Client: The target is the Pvc16 N-terminal domain-containing protein from Actinomycetes.

Target sequence: MIHEIDEALRRILRGGALPEGTGEVVFEAPTRDWAARRNTPTLNAYLYDIREDVARRERGSYAERDANGVVLRRRQPPRWFRLSYLLTAWTSRPEDEHRLLSGVLACLLPHEMLPQEHVPRALDAYKVALPITVAVPPAESRSLADIWSALGGELKPSLDVVITTPFPVTPVYPVAPPVTEGVITVRGRDGVPDDAKPRLMRTPQEGGSR

Starting minibinder: GLAALMRRLRRLMRRAARVHRRLDRPGGHKNPALIQEYIDVMYQVWSASDAVRAEARRLRALGYTDEEVEAIANQ

Modelled complex:
């Protein structure tokens, strides 16, 4: 999922903020060593924080149905996460970096939601839009200083971009068949139903020793 | 000096925050003049940030420790 959001962001920035045929979009920690190796105009979108958006949490389950409305499976609601990216621009001159960042603002600020053509197909079942928030003012500049300190770099002009996405991390489970799940003998290999020990449906541990 | 540059950066960041709150109101993201106002203030923030970085580098080149540079910046 995260890599699909990264690729969506790459497509948007490539098409909206970089001139055709020049520069690159990457997703790396902007350490001193990484920075020293830059030799082409680069927009770097470093994912520095992932937090659950607990306010979006839902309860219950969804019925997944076939074309006739028959319930095939029940699915848990997704949990929502905020992905925080630190966007930086790397060129040979600081004024060119500011122009790239200005281009990022110009192409992202008109959008409240990730454009639908860029939403990962894995999310089609949820039929949701993904909020995108650009240049959230730092509530505390210490947070940016901490990020740059941990990276071993100096504070550099940057933009904060937050994409809020569902993660389909909850298990899908099948709807139980209408027949009773009585003592249907669990087979290793042999089918001797009359004398088979019930394998409890209640399942023992495979190696549940600690 | 570094303290004055940091005070300017903080003032610009507060101004940027005010403009950003206007962008977050309904219809703000469809207002080209407001978008341009935010781009302009952020350009000033980035320029001020560069000035802070340059002065901090100068002090470190003179032998100031990271802790000393931070203390000066927070005066």
């Amino acid at each position: 999922m995260i890599h699909e959001i990264d690729e969506a962001l790459r497509r948007i920035l490539r098409g909206g903020a970089l001139p055709e045929g020049t520069g690159e979009v990457v997703f790396e920690a902007p350490t001193r060593d990484w920075a020293a190796r830059r030799n082409t105009p680069t927009l770097n979108a470093y994912l520095y924080d992932i937090r659950e958006d607990v306010a979006r949490r839902e309860r219950g389950s969804y019925a997944e149905r076939d074309a006739n409305g028959v319930v095939l499976r029940r699915r848990q609601p997704p949990r929502w996460f905020r992905l925080s990216y630190l966007l930086t621009a790397w060129t040979s001159r600081p004024e060119d970096e500011h122009r790239l960042l200005s281009g990022v603002l110009a192409c992202l600020l008109p959008h409240e939601m990730l454009p639908q053509e860029h939403v990962p197909r894995a999310l089609d079942a949820y039929k949701v839009a993904l909020p995108i928030t650009v240049a959230v003012p730092p509530a505390e500049s210490r947070s940016l200083a901490d990020i740059w300190s941990a990276l071993g770099g100096e504070l550099k002009p940057s933009l904060d971009v937050v994409i809020t996405t569902p993660f389909p991390v909850t298990p899908v489970y099948p709807v139980a068949p209408p027949v009773t799940e009585g003592v249907i003998t669990v087979r290793g290999r042999d089918g001797v139903p009359d004398d088979a020990k019930p394998r409890l449906m209640r399942t023992p541990q495979e190696g549940g020793s600690r | 000096g570094l303290a004055a540059l940091m005070r300017r950066l903080r003032r610009l960041m507060r101004r940027a925050a005010r403009v950003h709150r206007r962008l977050d109101r309904p219809g703000g993201h469809k207002n080209p003049a407001l978008i341009q106002e935010y781009i302009d203030v952020m350009y000033q923030v980035w320029s001020a940030s560069d000035a802070v970085r340059a002065e901090a580098r100068r002090l470190r080149a003179l032998g100031y420790t990271d802790e000393e540079v931070e203390a000066i910046a927070n005066q």

Consultant: All structures and outcomes here are computed predictions, and real binding may differ.

Client: What does the first trial do, with binder mutations Tyr38Trp, Tyr43Glu, Ser47Gln and Asp50Tyr?

Consultant: It underperforms badly in silico, leaving the binder's placement uncertain. In the starting design's second helix, Tyr38 rests against target Leu105 and Leu109, while Tyr43 touches target His98 and Asp50 hydrogen-bonds to it. No single mutation can be blamed.

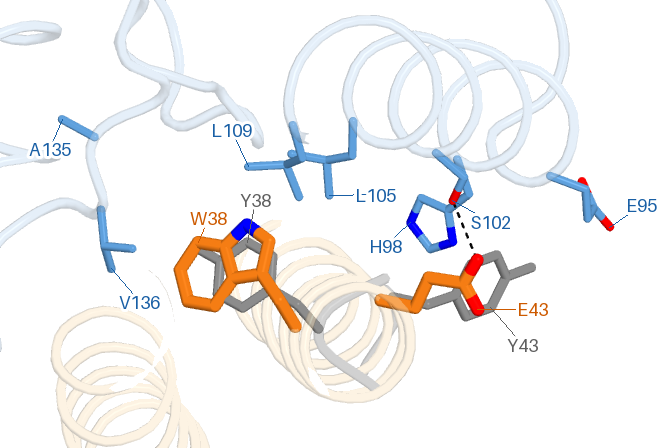
Tyr38Trp and Tyr43Glu near target His98, Leu105 and Leu109, with old side chains gray, new ones orange and target residues blue. These views use one predicted model apiece and draw its polar contacts as dashes; only those that persist from model to model count as bonds in the text.

Client: What about Ile35Met, Ile39Lys and Tyr43Ser?

Consultant: They come out behind in the prediction. The binder docks differently, losing Ile35's contacts with target Leu109 and Pro110, and Ile39's with target Ser102, Leu105 and Ala106. Lysine's charge probably suits that largely nonpolar patch poorly.

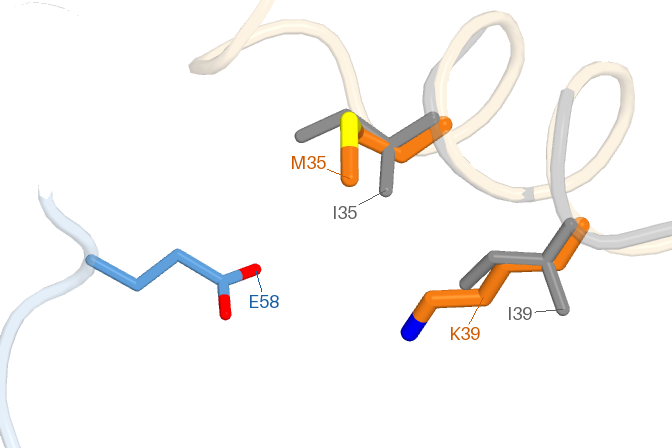
Ile39Lys and Ile35Met with target Glu58, the old binder overlaid on the new pose.

Client: And Tyr38Gln, Arg53Ser and Arg60Gln?

Consultant: Together they are predicted to be neutral, although the pose changes. Arg53's hydrogen bond to the target Leu155 backbone and Arg60's salt bridge to target Glu154 disappear. Gln38 hydrogen-bonds to target Tyr48, Asp49 and Ile50, perhaps compensating.

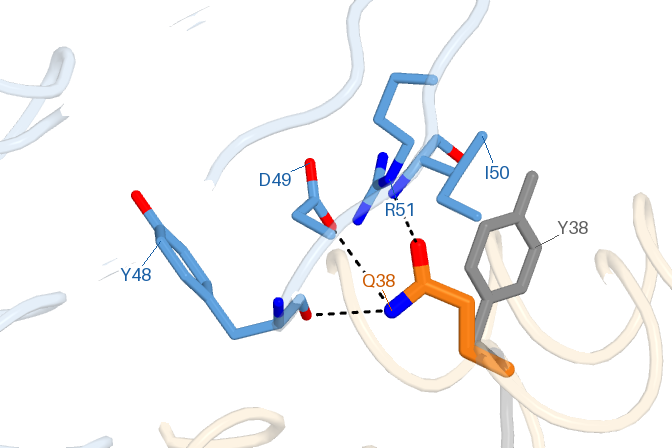
Tyr38Gln with target Tyr48, Asp49 and Ile50, the old binder overlaid on the new pose.

Client: How do Met13Ile, Leu23Asp and His29Ser fare?

Consultant: They are predicted to be strongly deleterious, and no reliable complex emerges. Leu23, in the first helix, originally touches target Leu109, whose backbone hydrogen-bonds with binder loop residue His29. Placing a charge beside that leucine may be costly.

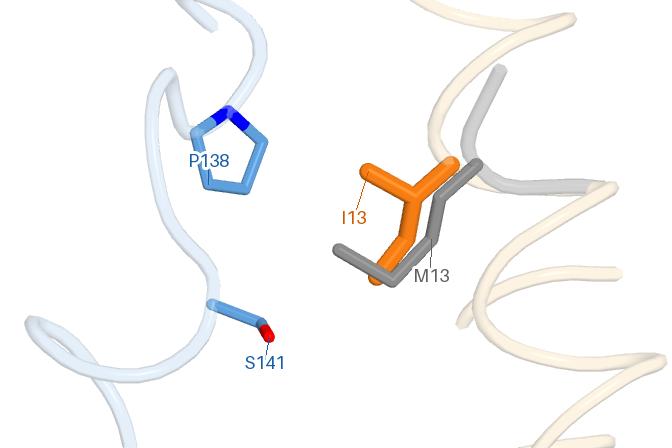
Met13Ile near target Pro138 and Ser141, superimposed on the earlier pose.

Client: What does Arg53Ile do alone?

Consultant: It is predicted to weaken binding greatly, with the docking left unresolved. Isoleucine's branched, nonpolar side chain cannot donate a hydrogen bond, so losing the link to target Leu155 may matter at this site.

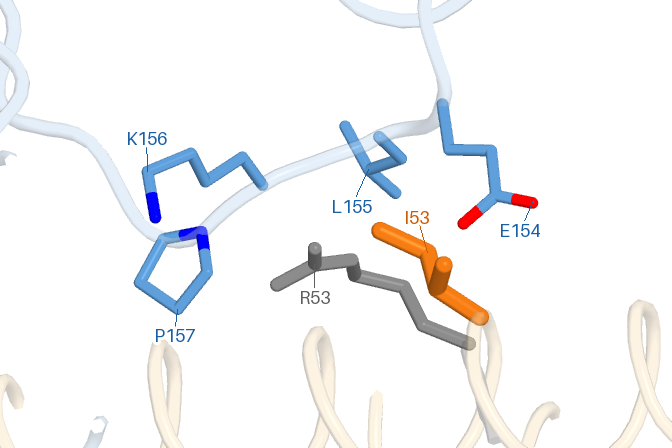
Arg53Ile near target Leu155 and Lys156, superimposed on the earlier pose.

Client: And Arg53Trp?

Consultant: This comes out level in the prediction. Tryptophan leans on target Leu155 and keeps the backbone hydrogen bond, suggesting that a donor matters more than positive charge in this pose.

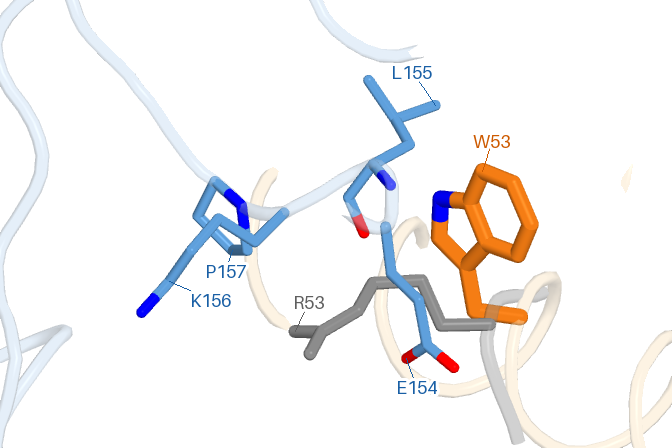
Arg53Trp beside target Glu154, Leu155 and Lys156.

Client: What happens with Leu23Ile, Tyr38Arg and Ser47Ala?

Consultant: The variant falls far behind in the prediction and cannot be placed reliably. Leu23 and Tyr38 both cover target Leu109, so disturbed hydrophobic packing is a plausible cause. The starting design remains the template.

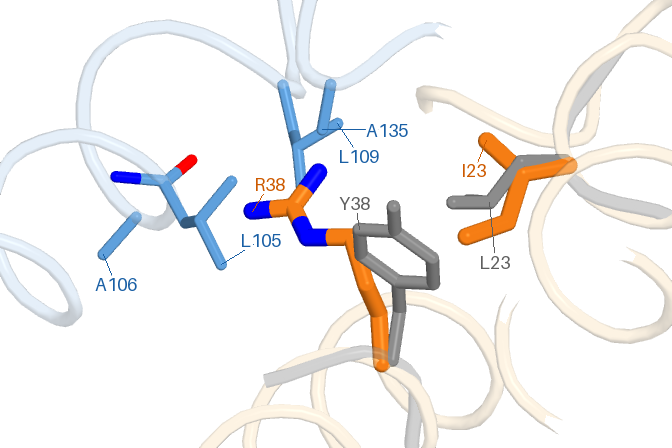
Tyr38Arg and Leu23Ile near target Leu105 and Leu109, superimposed on the earlier pose.

Client: How about Trp46Phe?

Consultant: It outperforms the template in silico and replaces it. The smaller ring, midway along the second helix, still sits among target His98, Leu101, Pro157 and Leu159. It gives up target Ser102, Leu105 and a hydrogen bond to Ser158, and binder Arg57 loses its salt bridge to target Glu154. These contacts don't explain the gain.

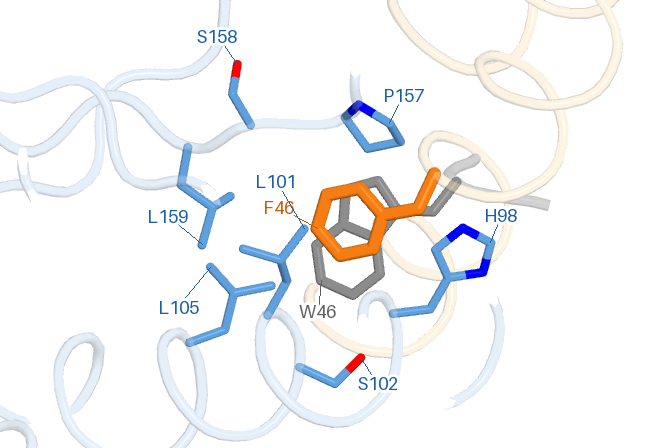
Trp46Phe among target His98, Leu101, Pro157 and Leu159.

Client: What comes of Ala17Trp, Tyr38Ile, Val52Trp and Asn74Ile?

Consultant: The predicted effect is neutral, so the template stays. Trp17 reaches target Pro137 and Trp52 meets target Leu155, while Ile38 keeps target Leu109 but loses Leu105 and Val136. Gains and losses may cancel.

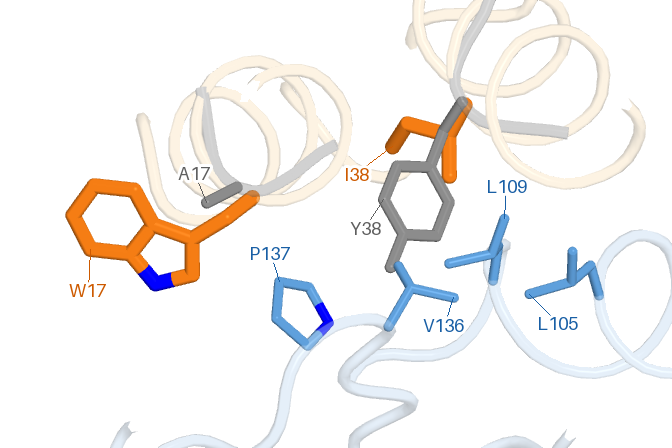
Tyr38Ile and Ala17Trp with target Leu105, Leu109, Val136 and Pro137.

Client: And His29Trp, Phe46Glu, Asp50Phe and Glu70Tyr?

Consultant: They underperform severely in silico, with no dependable docking. Glu46 would put a charge where the ring meets target Leu101 and Leu159, and Phe50 cannot hydrogen-bond to target His98. Either could contribute.

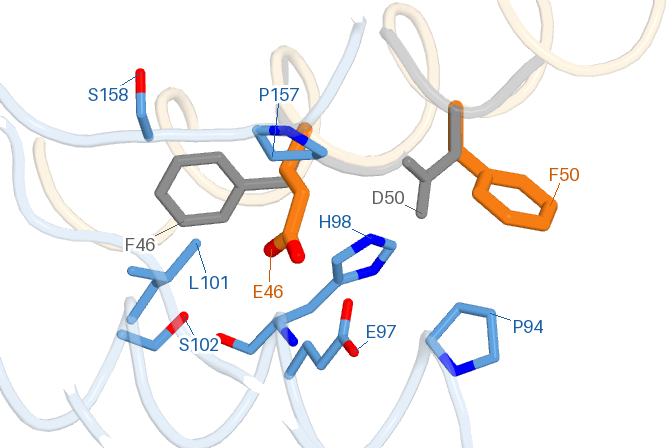
Phe46Glu and Asp50Phe near target His98, Leu101 and Pro157, superimposed on the earlier pose.

Client: What about Ala16Val, Tyr43Arg, Asp50Phe and Glu70Ile?

Consultant: This set is predicted to weaken binding sharply. Arg43 only grazes target Ser102, and Phe50 lies against target Pro94. Both positions lose target His98, which may explain the drop.

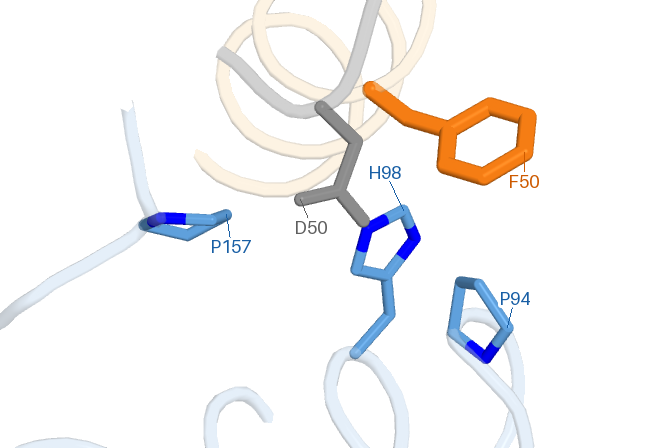
Asp50Phe with target Pro94, His98 and Pro157.

Client: How does Asp24Arg fare alone?

Consultant: It comes out far behind in the prediction. Asp24, in the first helix, has no lasting target contact, and arginine merely brushes target Thr133. The binder shifts and His29 loses its hydrogen bond to target Leu109, so the harm may be indirect.

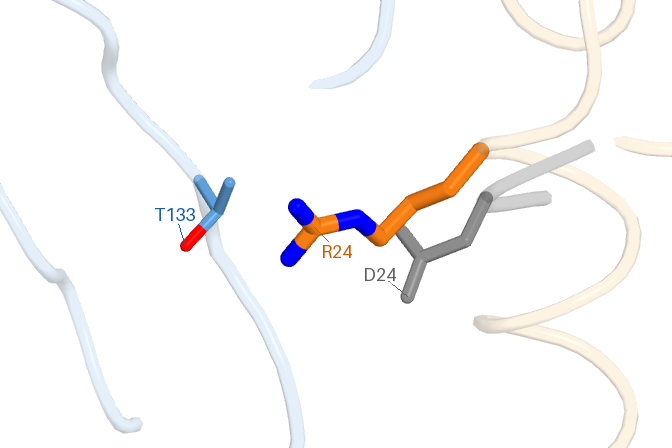
Asp24Arg near target Thr133.

Client: And Asp24Arg with Phe46Trp and Ser49Leu?

Consultant: The combination is predicted to be beneficial and becomes the template. Restored Trp46 regains target Ser102, Leu105 and the Ser158 backbone hydrogen bond. Where Ser49 hardly reaches target Pro157, leucine lies along Leu155, Lys156 and Pro157. Arg24 makes no stable contact. The added nonpolar packing plausibly helps, though no mutation is isolated.

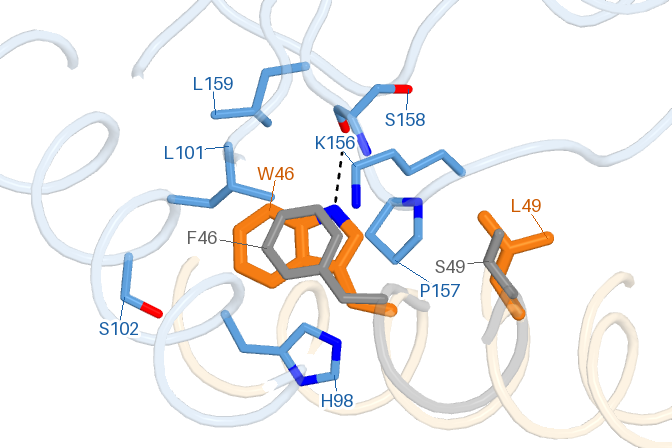
Phe46Trp and Ser49Leu with target His98, Lys156, Pro157 and Ser158.

Client: What do His20Gln, Tyr38Leu and Ile39Val do?

Consultant: They tie with the template in silico and are not kept. Gln20 preserves histidine's hydrogen bond to the target Val134 backbone, Leu38 still touches target Leu109, and Val39 covers the same patch as isoleucine. The preserved chemistry may explain the tolerance.

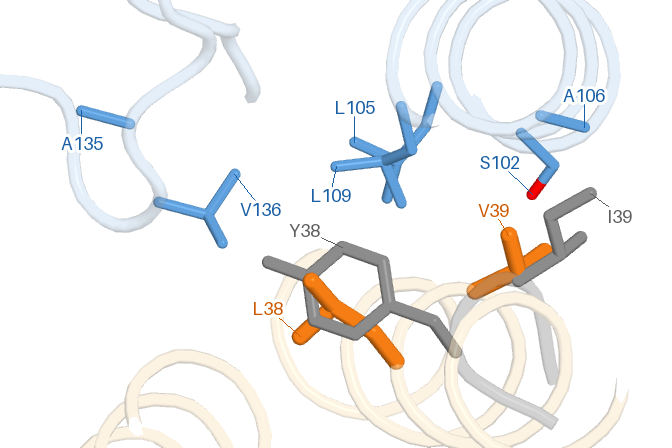
Ile39Val and Tyr38Leu with target Ser102, Leu105, Ala106 and Leu109.

Client: What about Ile35Phe?

Consultant: It is predicted to be highly deleterious, and the binding arrangement becomes uncertain. Isoleucine fits against target Leu109 and Pro110, where a rigid aromatic ring may be too bulky.

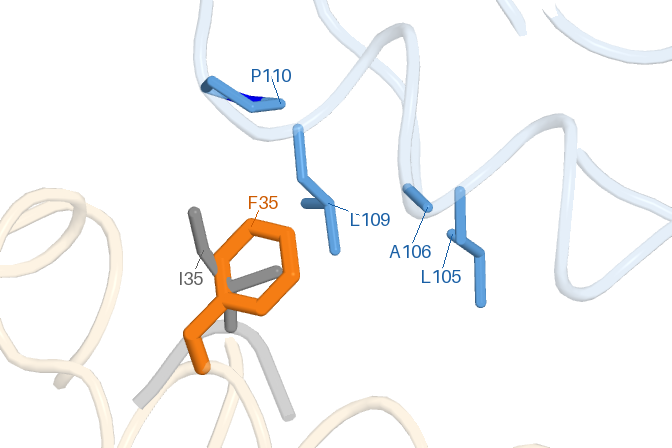
Ile35Phe near target Leu109 and Pro110.

Client: And Ile39Val, Leu49Phe and Arg57Phe?

Consultant: This trial underperforms by a wide margin in silico. Phe49 adds target Leu151, but Val39 loses target Ala106 and Phe57 forfeits the salt bridge to target Glu154. Earlier variants lose that bridge harmlessly, so the cause is unclear.

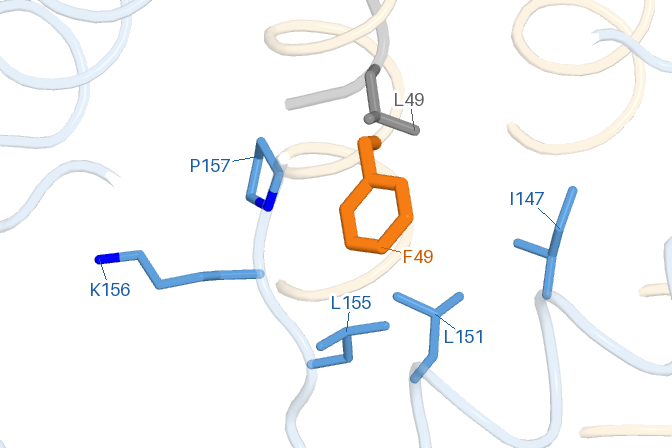
Leu49Phe with target Leu151, Leu155, Lys156 and Pro157.

Client: How do Ala3Gly, Tyr43Leu, Gln44Glu and Arg53Gln fare?

Consultant: They are predicted to strengthen binding, and all enter the template. Gln53 gives up a salt bridge to target Glu154 but keeps the Leu155 backbone hydrogen bond, without placing positive charge beside target Lys156. Leu43 retains target His98, while Gly3 and Glu44 make no consistent contact. Reduced repulsion may help, but the credit belongs to the group.

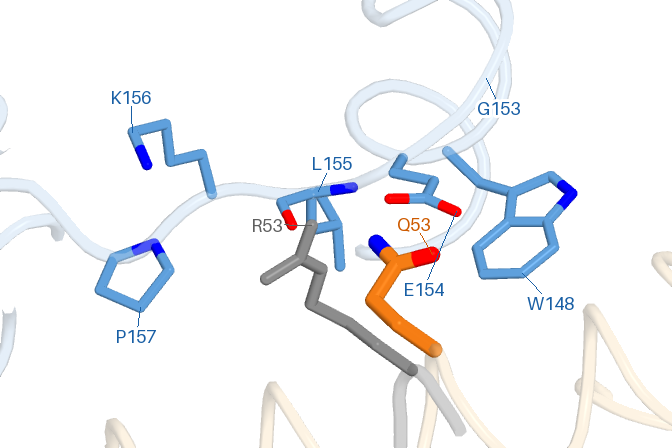
Arg53Gln beside target Glu154, Leu155 and Lys156.

Client: What about Arg10His, His29Phe and Leu49Phe?

Consultant: The prediction puts them far behind. His10 gains a hydrogen bond to the target Arg142 backbone, Phe29 loses histidine's hydrogen bond to target Glu112, and Phe49 touches the same residues as leucine. The contacts don't readily explain so large a drop.

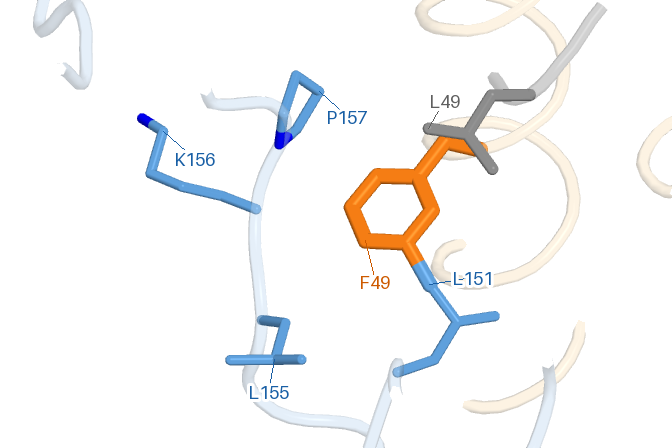
Leu49Phe against target Leu155, Lys156 and Pro157.

Client: Which design is best overall?

Consultant: The template carrying Ala3Gly, Asp24Arg, Tyr43Leu, Gln44Glu, Ser49Leu and Arg53Gln, which far outperforms the start in silico.

Final sequence: GLGALMRRLRRLMRRAARVHRRLRRPGGHKNPALIQEYIDVMLEVWSALDAVQAEARRLRALGYTDEEVEAIANQ

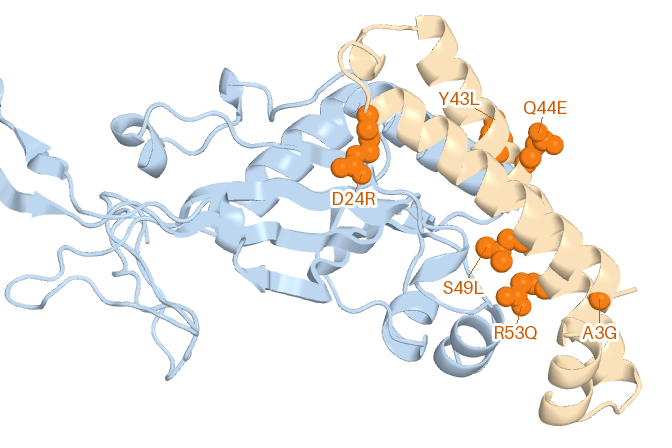
The final complex, with the target pale blue, the binder pale orange and side chains differing from the start as orange spheres.

Client: What does this target want from a binder?

Consultant: The predictions favor a hydrophobic face on the binder's second helix. Ile35, Tyr38, Ile39 and Met42, helped by Leu23 from the first helix, cover the patch around target Leu105 and Leu109. Tryptophan or phenylalanine at binder position 46 sits among target His98, Leu101, Pro157 and Leu159, flanked by binder Leu43 and Leu49.

Around that core, they favor hydrogen bonds from binder Asp50 to target His98, from binder position 20 to the target Val134 backbone, and from a donor such as glutamine at binder position 53 to the target Leu155 backbone. The salt bridge from binder Arg57 appears dispensable.

They argue against Ile35Phe, Arg53Ile and unaccompanied Asp24Arg. Less certainly, because these mutations come in groups, they disfavor charges at binder positions 23, 38, 39, 43 and 46, and aromatic replacements at 29, 49 and 50.